Target, an MCE family protein from Sphingobacteriaceae: MNWVTAGGAVTVDPLTGYPIPGAPGVAKSVPCRFHLGGVKIFKNQDNTTINQVGRIRLDAGVELPQVGQIIDIPGQFNGKVQDIYRGQLSYRIDV

Starting minibinder: SIRRRVTTQTRALNSLVAAGREDESTLRRYKTVRTALERILTDAKAAGRSDENLKLIEQAENALFETEQWIEKTEAAVAAANS

A model of the two together, with the target as the first chain:
């Protein structure tokens, strides 16, 4: 499972008024297992609904993205993290 | 009630985890909890979308996920003991 972390915030140079770029995001990669399917319904920002596409299992202790970040599982899934459950033995990401 | 059924299975799961056994008897008991949680989820999803019912569905799904991981771990331990 691959994603890019949020970069640093853009600021404004008080002397010039020009934008100052923040730090770039960092690429992350962790092992996972993707399972297609699920029955959850999620809400978009505009209150339209999204049906669950699948579930991602990860070993407890691996680094996780945040809800709302875009993740990629090559050949299997590319999209937004909808929910995260931190289980005792494993983590679950709902997409 | 769906709430009582969720509570019963969560307590059963927690007792199995606390006992810490990795034998075939314990594996069967985890599988019994899994089957009960699957039925609870089917019934809860058919019962509607009240705020309480949605919370119970989430609790049951999380308990089912935990139970499935304990099944996997216990199956591996039983297989290792038999090798």
């Amino acid at each position: 499972m691959n994603w890019v972390t949020a970069g640093g915030a853009v600021t404004v140079d008080p002397l010039t008024g020009y934008p100052i770029p923040g730090a770039p995001g960092v690429a992350k990669s962790v092992p996972c297992r993707f399972h297609l399917g699920g029955v959850k319904i999620f809400k978009n920002q505009d209150n339209t609904t999204i049906n669950q596409v699948g579930r991602i299992r990860l070993d407890a202790g691996v680094e996780l993205p945040q809800v709302g970040q875009i993740i990629d599982i090559p050949g299997q899934f590319n999209g937004k993290v909808q929910d995260i459950y931190r289980g005792q033995l494993s983590y679950r990401i709902d997409v | 009630s769906i709430r009582r059924r969720v509570t019963t299975q969560t307590r059963a799961l927690n007792s199995l985890v606390a006992a810490g056994r990795e034998d075939e008897s314990t594996l069967r008991r985890y599988k019994t909890v899994r089957t009960a949680l699957e039925r609870i989820l089917t019934d809860a999803k058919a019962a509607g979308r009240s705020d309480e019912n949605l919370k119970l569905i989430e609790q049951a799904e999380n308990a089912l996920f935990e139970t499935e991981q304990w099944i996997e771990k216990t199956e591996a331990a039983v297989a290792a003991a038999n090798s």

All complexes described here were modelled, and all binding outcomes were predicted from them rather than measured.

The first candidate, Phe65→Arg, was expected to weaken the complex with the target greatly. In the starting design, the initial template for comparison, Phe65 on the binder's third helix lay against target Tyr85, Ser90, Tyr91 and Arg92. With arginine, no reliable bound arrangement emerged. The replacement removed an aromatic ring and brought a positive charge near target Arg92, and either could have contributed.

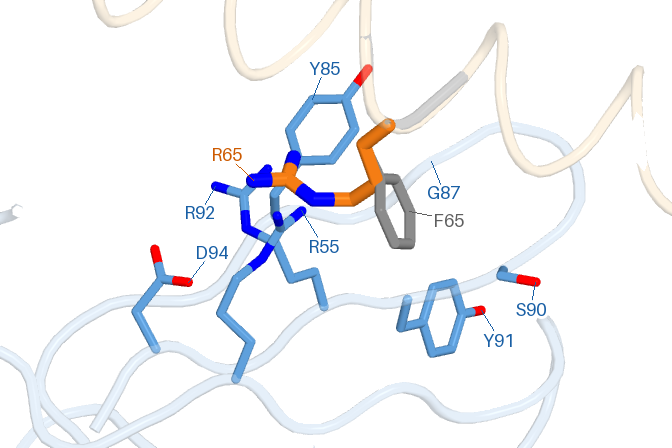
Binder Phe65→Arg overlaid on the template's pose, with the old side chain in gray, the new one in orange, and target Arg55, Tyr85, Gly87, Ser90, Tyr91, Arg92 and Asp94 in blue. Dashes in these pictures mark polar contacts in a single prediction; the discussion ignores those that don't recur across predictions.

Against the target, the Trp70→Leu form was predicted to perform far worse than the template. Binder Trp70, also on the third helix, had rested on Leu89 in a target loop, and the leucine form could not be placed with confidence. Leucine kept the position hydrophobic, which suggested that the size or shape of the indole ring mattered too.

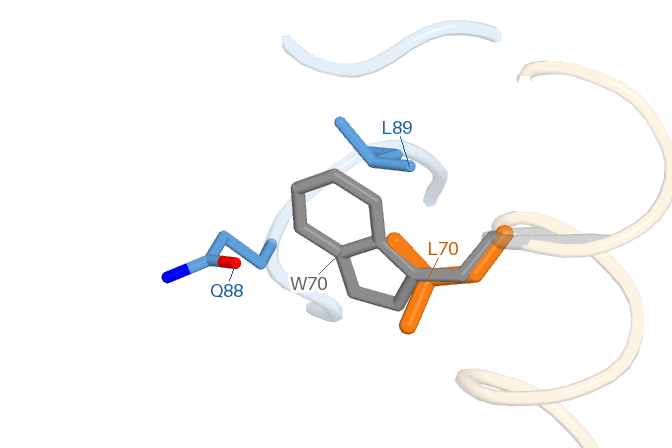
Binder Trp70→Leu overlaid on the template's pose, beside target Gln88 and Leu89.

For modelled binding, the pairing of Arg49→His with Glu66→Ser was harmful. Arg49, in a binder loop, had only grazed target Ile41. Glu66, on the third helix, had lain against target Tyr85 and Gly87 and hydrogen-bonded to Tyr85 and the backbone of Gln88. The candidate had no dependable pose. Losing the glutamate's hydrogen bonds was a plausible cause, but the effects of the two replacements could not be separated.

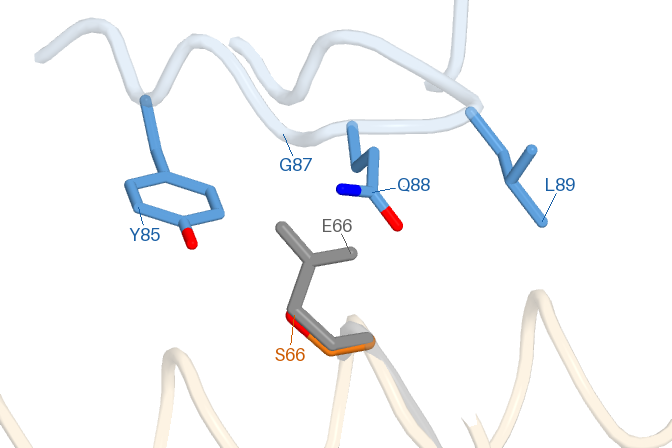
Binder Glu66→Ser overlaid on the template's pose, with target Tyr85, Gly87, Gln88 and Leu89.

Given Phe65→Tyr, predicted binding dropped steeply. The replacement added only a hydroxyl to the binder ring that sat among target Tyr85, Ser90, Tyr91 and Arg92, yet the binder's placement became uncertain. A polar group at the tip of the ring may have lacked room or a hydrogen-bonding partner.

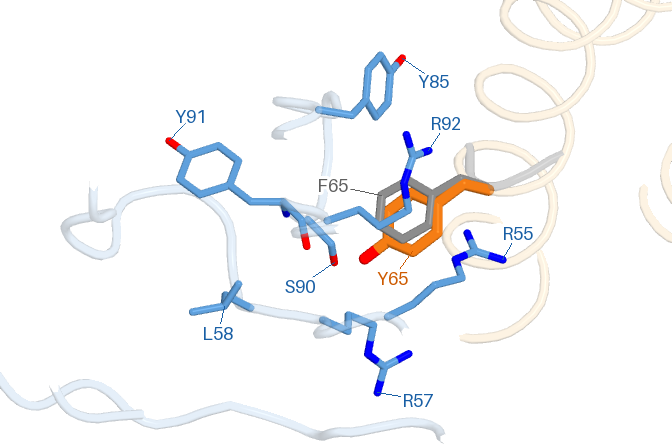
Binder Phe65→Tyr overlaid on the template's pose, among target Arg55, Arg57, Leu58, Tyr85, Ser90, Tyr91 and Arg92.

The candidate combining Arg49→His and Glu72→Asp was predicted to be much less able to bind the target. Binder Arg49 had brushed target Ile41, while Glu72 on the third helix had formed a salt bridge with target Arg57. No convincing complex was obtained after the change. Aspartate kept the charge but may have fallen short of the arginine, although the histidine could also have been responsible.

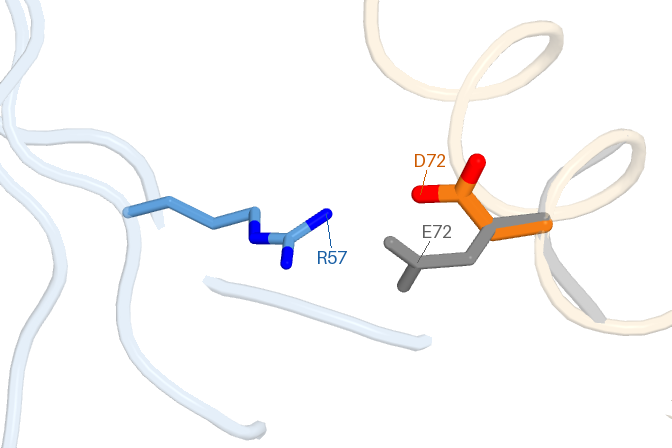
Binder Glu72→Asp overlaid on the template's pose, next to target Arg57.

With Lys45→Gln, computed binding improved relative to the template. This position on the binder's second helix made only glancing contact with target Val39, both before and after. Elsewhere, binder Glu61 gained packing against target Lys40. Removing a positive charge may have suited a target surface bearing Lys40 and Lys43, but the local contacts did not explain the gain. This candidate became the template.

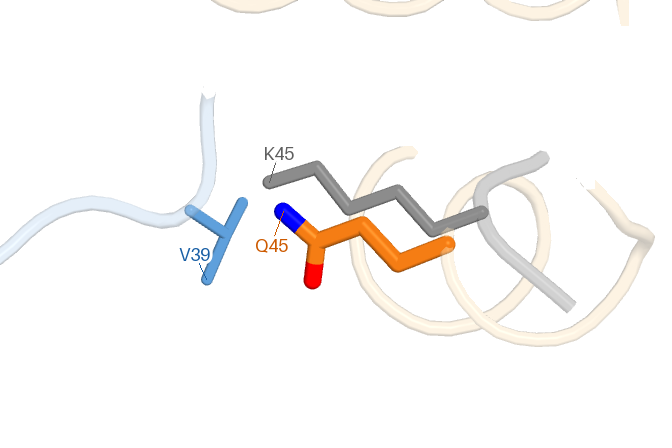
Binder Lys45→Gln beside target Val39.

Asn62→Ile was expected to weaken the complex severely. Asn62, on the binder's third helix, had leaned on target Tyr85 and hydrogen-bonded to target Arg92, whereas the isoleucine form found no trustworthy pose. Isoleucine's side chain could not accept that hydrogen bond, and its branched shape may also have fitted poorly.

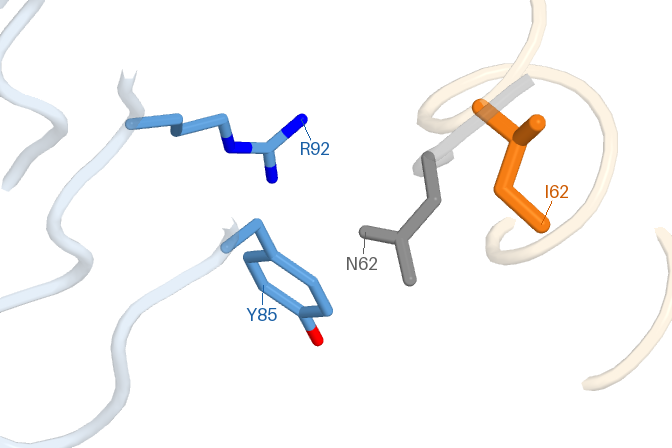
Binder Asn62→Ile with target Tyr85 and Arg92.

The Phe65→Trp form performed better against the target than the template in the predictions. Binder Trp65 kept the packing on target Tyr85, Ser90, Tyr91 and Arg92, extended it to Arg55 and Arg57, and hydrogen-bonded to the backbone of Ser90. The broader ring probably offered more surface to the arginines, while its NH supplied a donor that phenylalanine lacked. Trp65 joined Gln45 in the template.

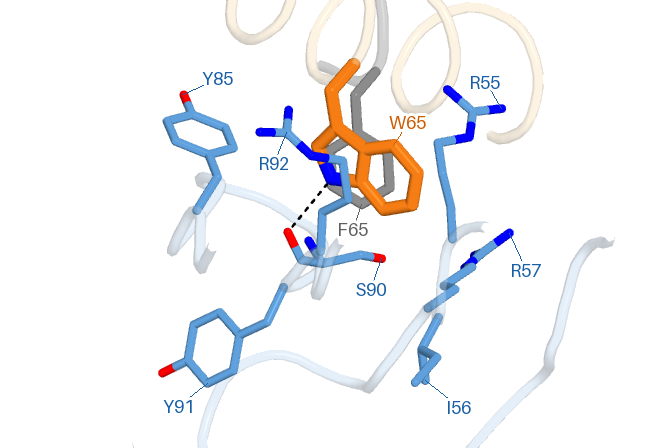
Binder Phe65→Trp among target Arg55, Ile56, Arg57, Tyr85, Ser90, Tyr91 and Arg92.

For predicted binding, Glu68→Gly was very harmful. In the template, Glu68 on the third helix had formed a salt bridge with target Arg55, and without it the binder could not be reliably positioned. Glycine both removed the charge and put a flexible residue inside a helix, so lost attraction and a less stable helix were both possible causes.

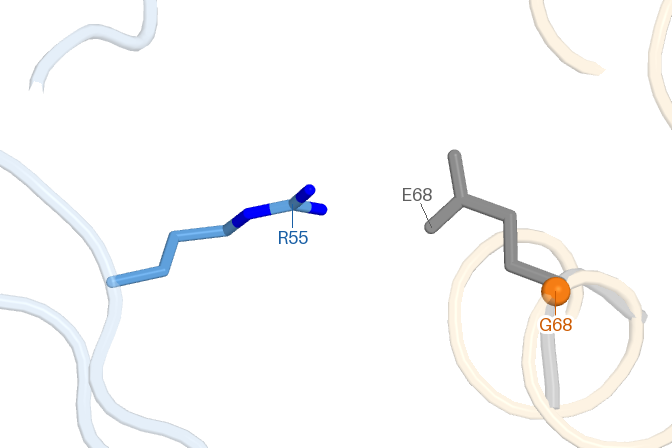
Binder Glu68→Gly overlaid on the template's pose, near target Arg55.

Modelled binding fell sharply with Gln69→Val. Gln69, on the binder's third helix, had hydrogen-bonded to target Arg57 and Ser90 while lying against Leu89 and Ser90. The valine form gave no well-defined complex. A short, nonpolar side chain could not reproduce those hydrogen bonds, and any packing it offered was apparently too little to compensate.

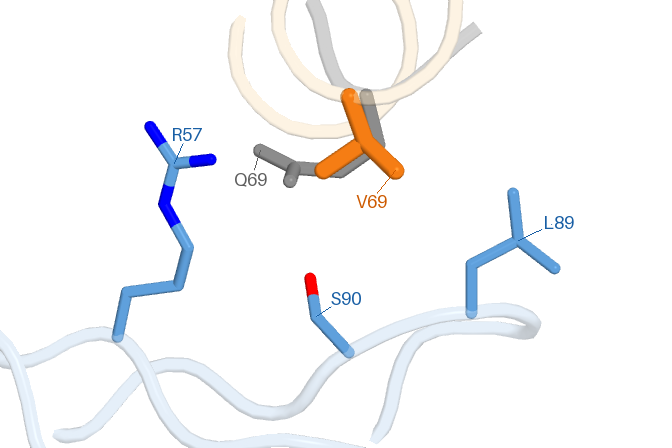
Binder Gln69→Val with target Arg57, Leu89 and Ser90.

Trp65→Gln was predicted to leave the binder far less able to bind the target. The binder's tryptophan had nestled among target Arg55, Arg57, Tyr85, Ser90, Tyr91 and Arg92 and bonded to the Ser90 backbone. With glutamine, the bound position was unresolved. Since glutamine also carried a hydrogen-bond donor, the result pointed to the importance of the ring's broad surface.

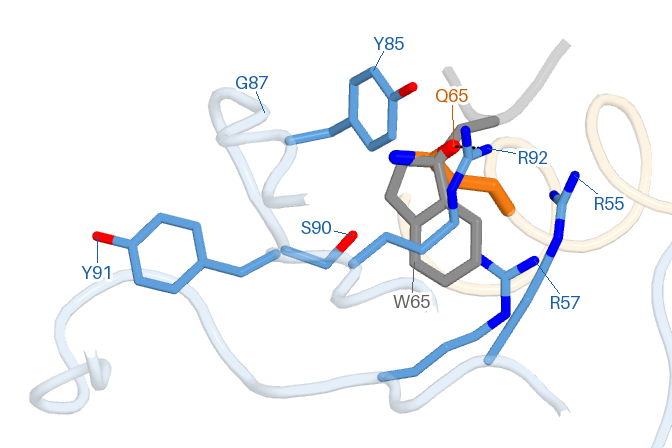
Binder Trp65→Gln among target Arg55, Arg57, Tyr85, Gly87, Ser90, Tyr91 and Arg92.

With Asn62→Gln, computed binding deteriorated greatly relative to the template. Binder Asn62 had contacted target Tyr85 and hydrogen-bonded to Arg92, and no credible pose was found for the replacement. Glutamine offered the same amide one methylene farther out, so the site seemed to depend on reach as well as polarity.

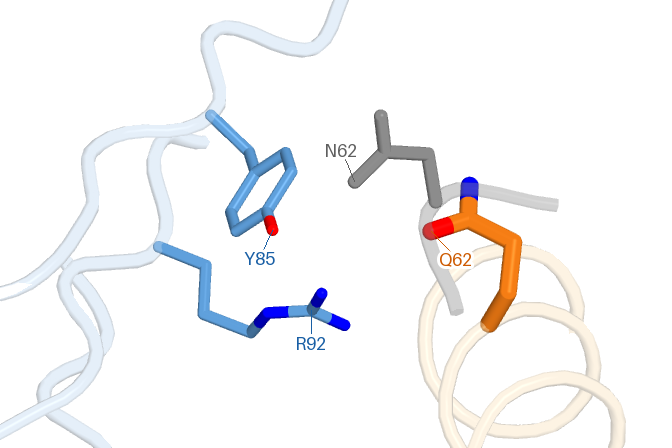
Binder Asn62→Gln beside target Tyr85 and Arg92.

Glu58→Ser was expected to leave the strength of the complex about unchanged. Glu58, on the binder's third helix, had sat close to the like-charged target Asp83, whereas serine only skimmed target Lys40 and Asp83. Binder Trp65 gained a hydrogen bond to target Ser90, but both it and Gln69 lost packing on that residue. Any relief of repulsion was apparently small or offset, and the template kept Glu58.

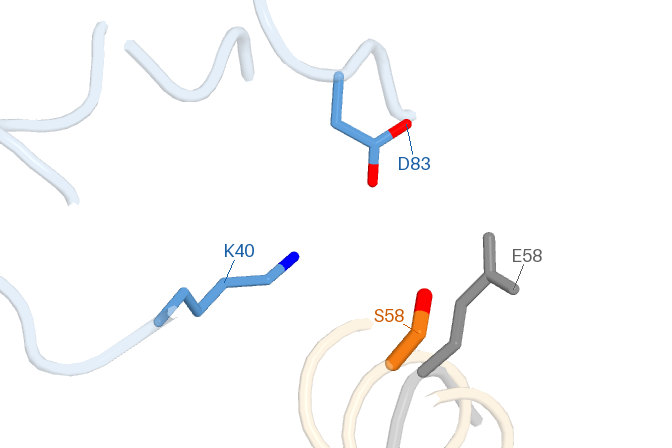
Binder Glu58→Ser with target Lys40 and Asp83.

Against the target, the form carrying Glu61→Gln and Glu66→Gln was predicted to perform far worse than the template. On the third helix, binder Glu61 had lain against target Lys40 and formed a salt bridge with Arg55, though close to the like-charged Asp94. Binder Glu66 had packed against target Tyr85, Gly87 and Gln88, hydrogen-bonding to Tyr85 and the Gln88 backbone. The candidate lacked a secure placement. Neutralizing both acids probably reduced attraction to this arginine-rich surface, but neither replacement could be blamed alone.

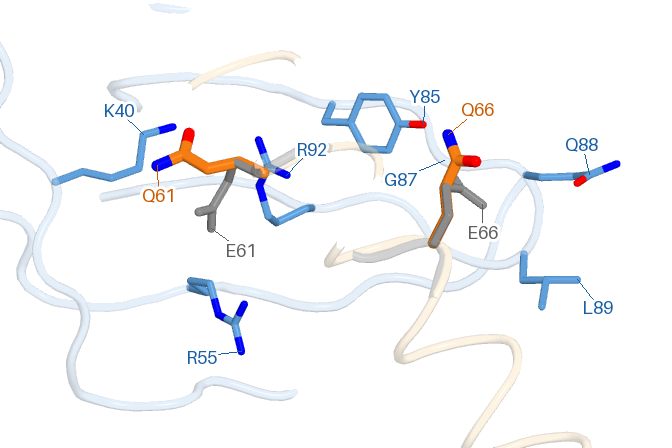
Binder Glu61→Gln and Glu66→Gln overlaid on the template's pose, with target Lys40, Arg55, Tyr85, Gly87, Gln88, Leu89 and Arg92.

For modelled binding, Arg49→Phe was essentially inconsequential. The binder's loop arginine had lightly touched target Ile41 and Lys43, and phenylalanine made no lasting contact. The salt bridge between binder Glu61 and target Arg55 also disappeared. The loop side chain seemed to contribute little in this template, and the replacement was not carried forward.

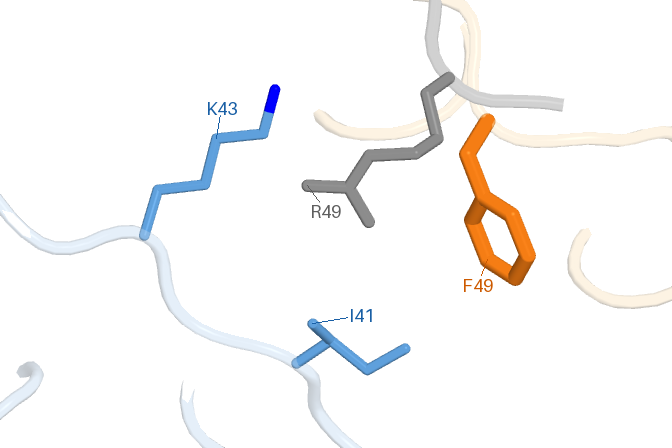
Binder Arg49→Phe near target Ile41 and Lys43.

Given Glu66→Asp, predicted binding rose. Binder Asp66 preserved the hydrogen bonds to target Tyr85 and the Gln88 backbone and still lay against both residues, though no longer against Gly87. Binder Asn14, on the first helix, and Trp70 gained hydrogen bonds to target Gln88, while Trp65 and Gln69 lost packing on target Ser90. The shorter acid may have let the target loop settle closer to these new partners. Asp66 entered the template.

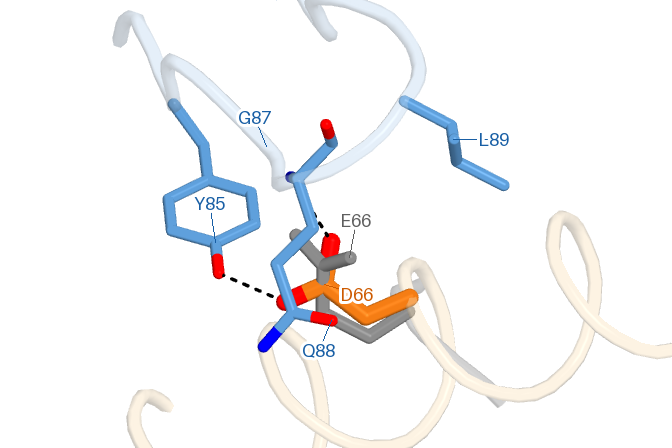
Binder Glu66→Asp with target Tyr85, Gly87, Gln88 and Leu89.

Together, Glu61→Asp and Gln69→Asp were predicted to leave the binder better able to bind the target. In this template, binder Glu61 had packed against target Lys40 and formed a salt bridge with it. Asp61 kept both interactions and added salt bridges to target Arg55 and Arg92, despite lying near Asp94. Binder Asp69 exchanged glutamine's hydrogen bond to target Arg57 for a salt bridge, retaining the Leu89 packing and the Ser90 hydrogen bond. Elsewhere, binder Arg49 settled against target Ile41 and binder Asp51 paired with target Lys43, while binder Trp65 lost its bond to the target's Ser90 backbone and binder Glu72 its bridge to Arg57. Better charge pairing was a likely explanation, although neither replacement was tested alone. Both were kept.

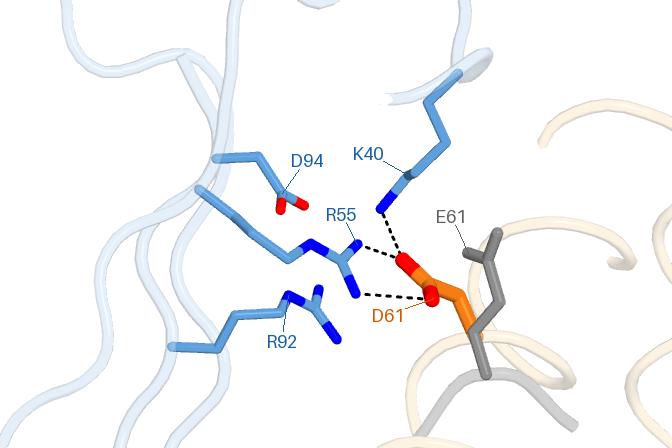
Binder Glu61→Asp among target Lys40, Arg55, Arg92 and Asp94.

That candidate was the best overall. It carried Lys45→Gln, Glu61→Asp, Phe65→Trp, Glu66→Asp and Gln69→Asp, had a confidently modelled interface, and was predicted to bind far better than the starting design.

Final minibinder: SIRRRVTTQTRALNSLVAAGREDESTLRRYKTVRTALERILTDAQAAGRSDENLKLIEQADNALWDTEDWIEKTEAAVAAANS

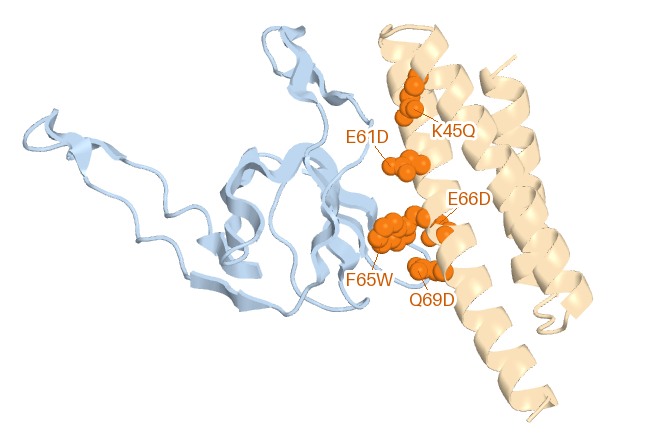
The whole final complex, with the target in pale blue, the binder in pale orange and the side chains that differ from the start as orange spheres.

The predictions favored a binder whose third helix presented aromatic and acidic side chains to the target's Tyr85 to Arg92 segment and to the neighboring Lys40, Arg55 and Arg57. At binder position 65 they favored tryptophan over phenylalanine, and strongly disfavored tyrosine, arginine and glutamine. Position 70 did much better with tryptophan than leucine against target Leu89. Position 62 called for asparagine beside target Tyr85 and Arg92, tolerating neither isoleucine nor the longer glutamine.

Around these residues, the predictions favored short acids: aspartate at binder position 66 to hydrogen-bond with target Tyr85 and Gln88, and aspartates at 61 and 69, supported only as a pair, to meet the target's basic residues. Glutamine was preferred to lysine at binder position 45, while serine at 58 and phenylalanine at 49 made little difference. Other changes to avoid were glycine in place of Glu68, valine at 69, neutralizing 61 and 66 together, and combining histidine at 49 with either serine at 66 or aspartate at 72.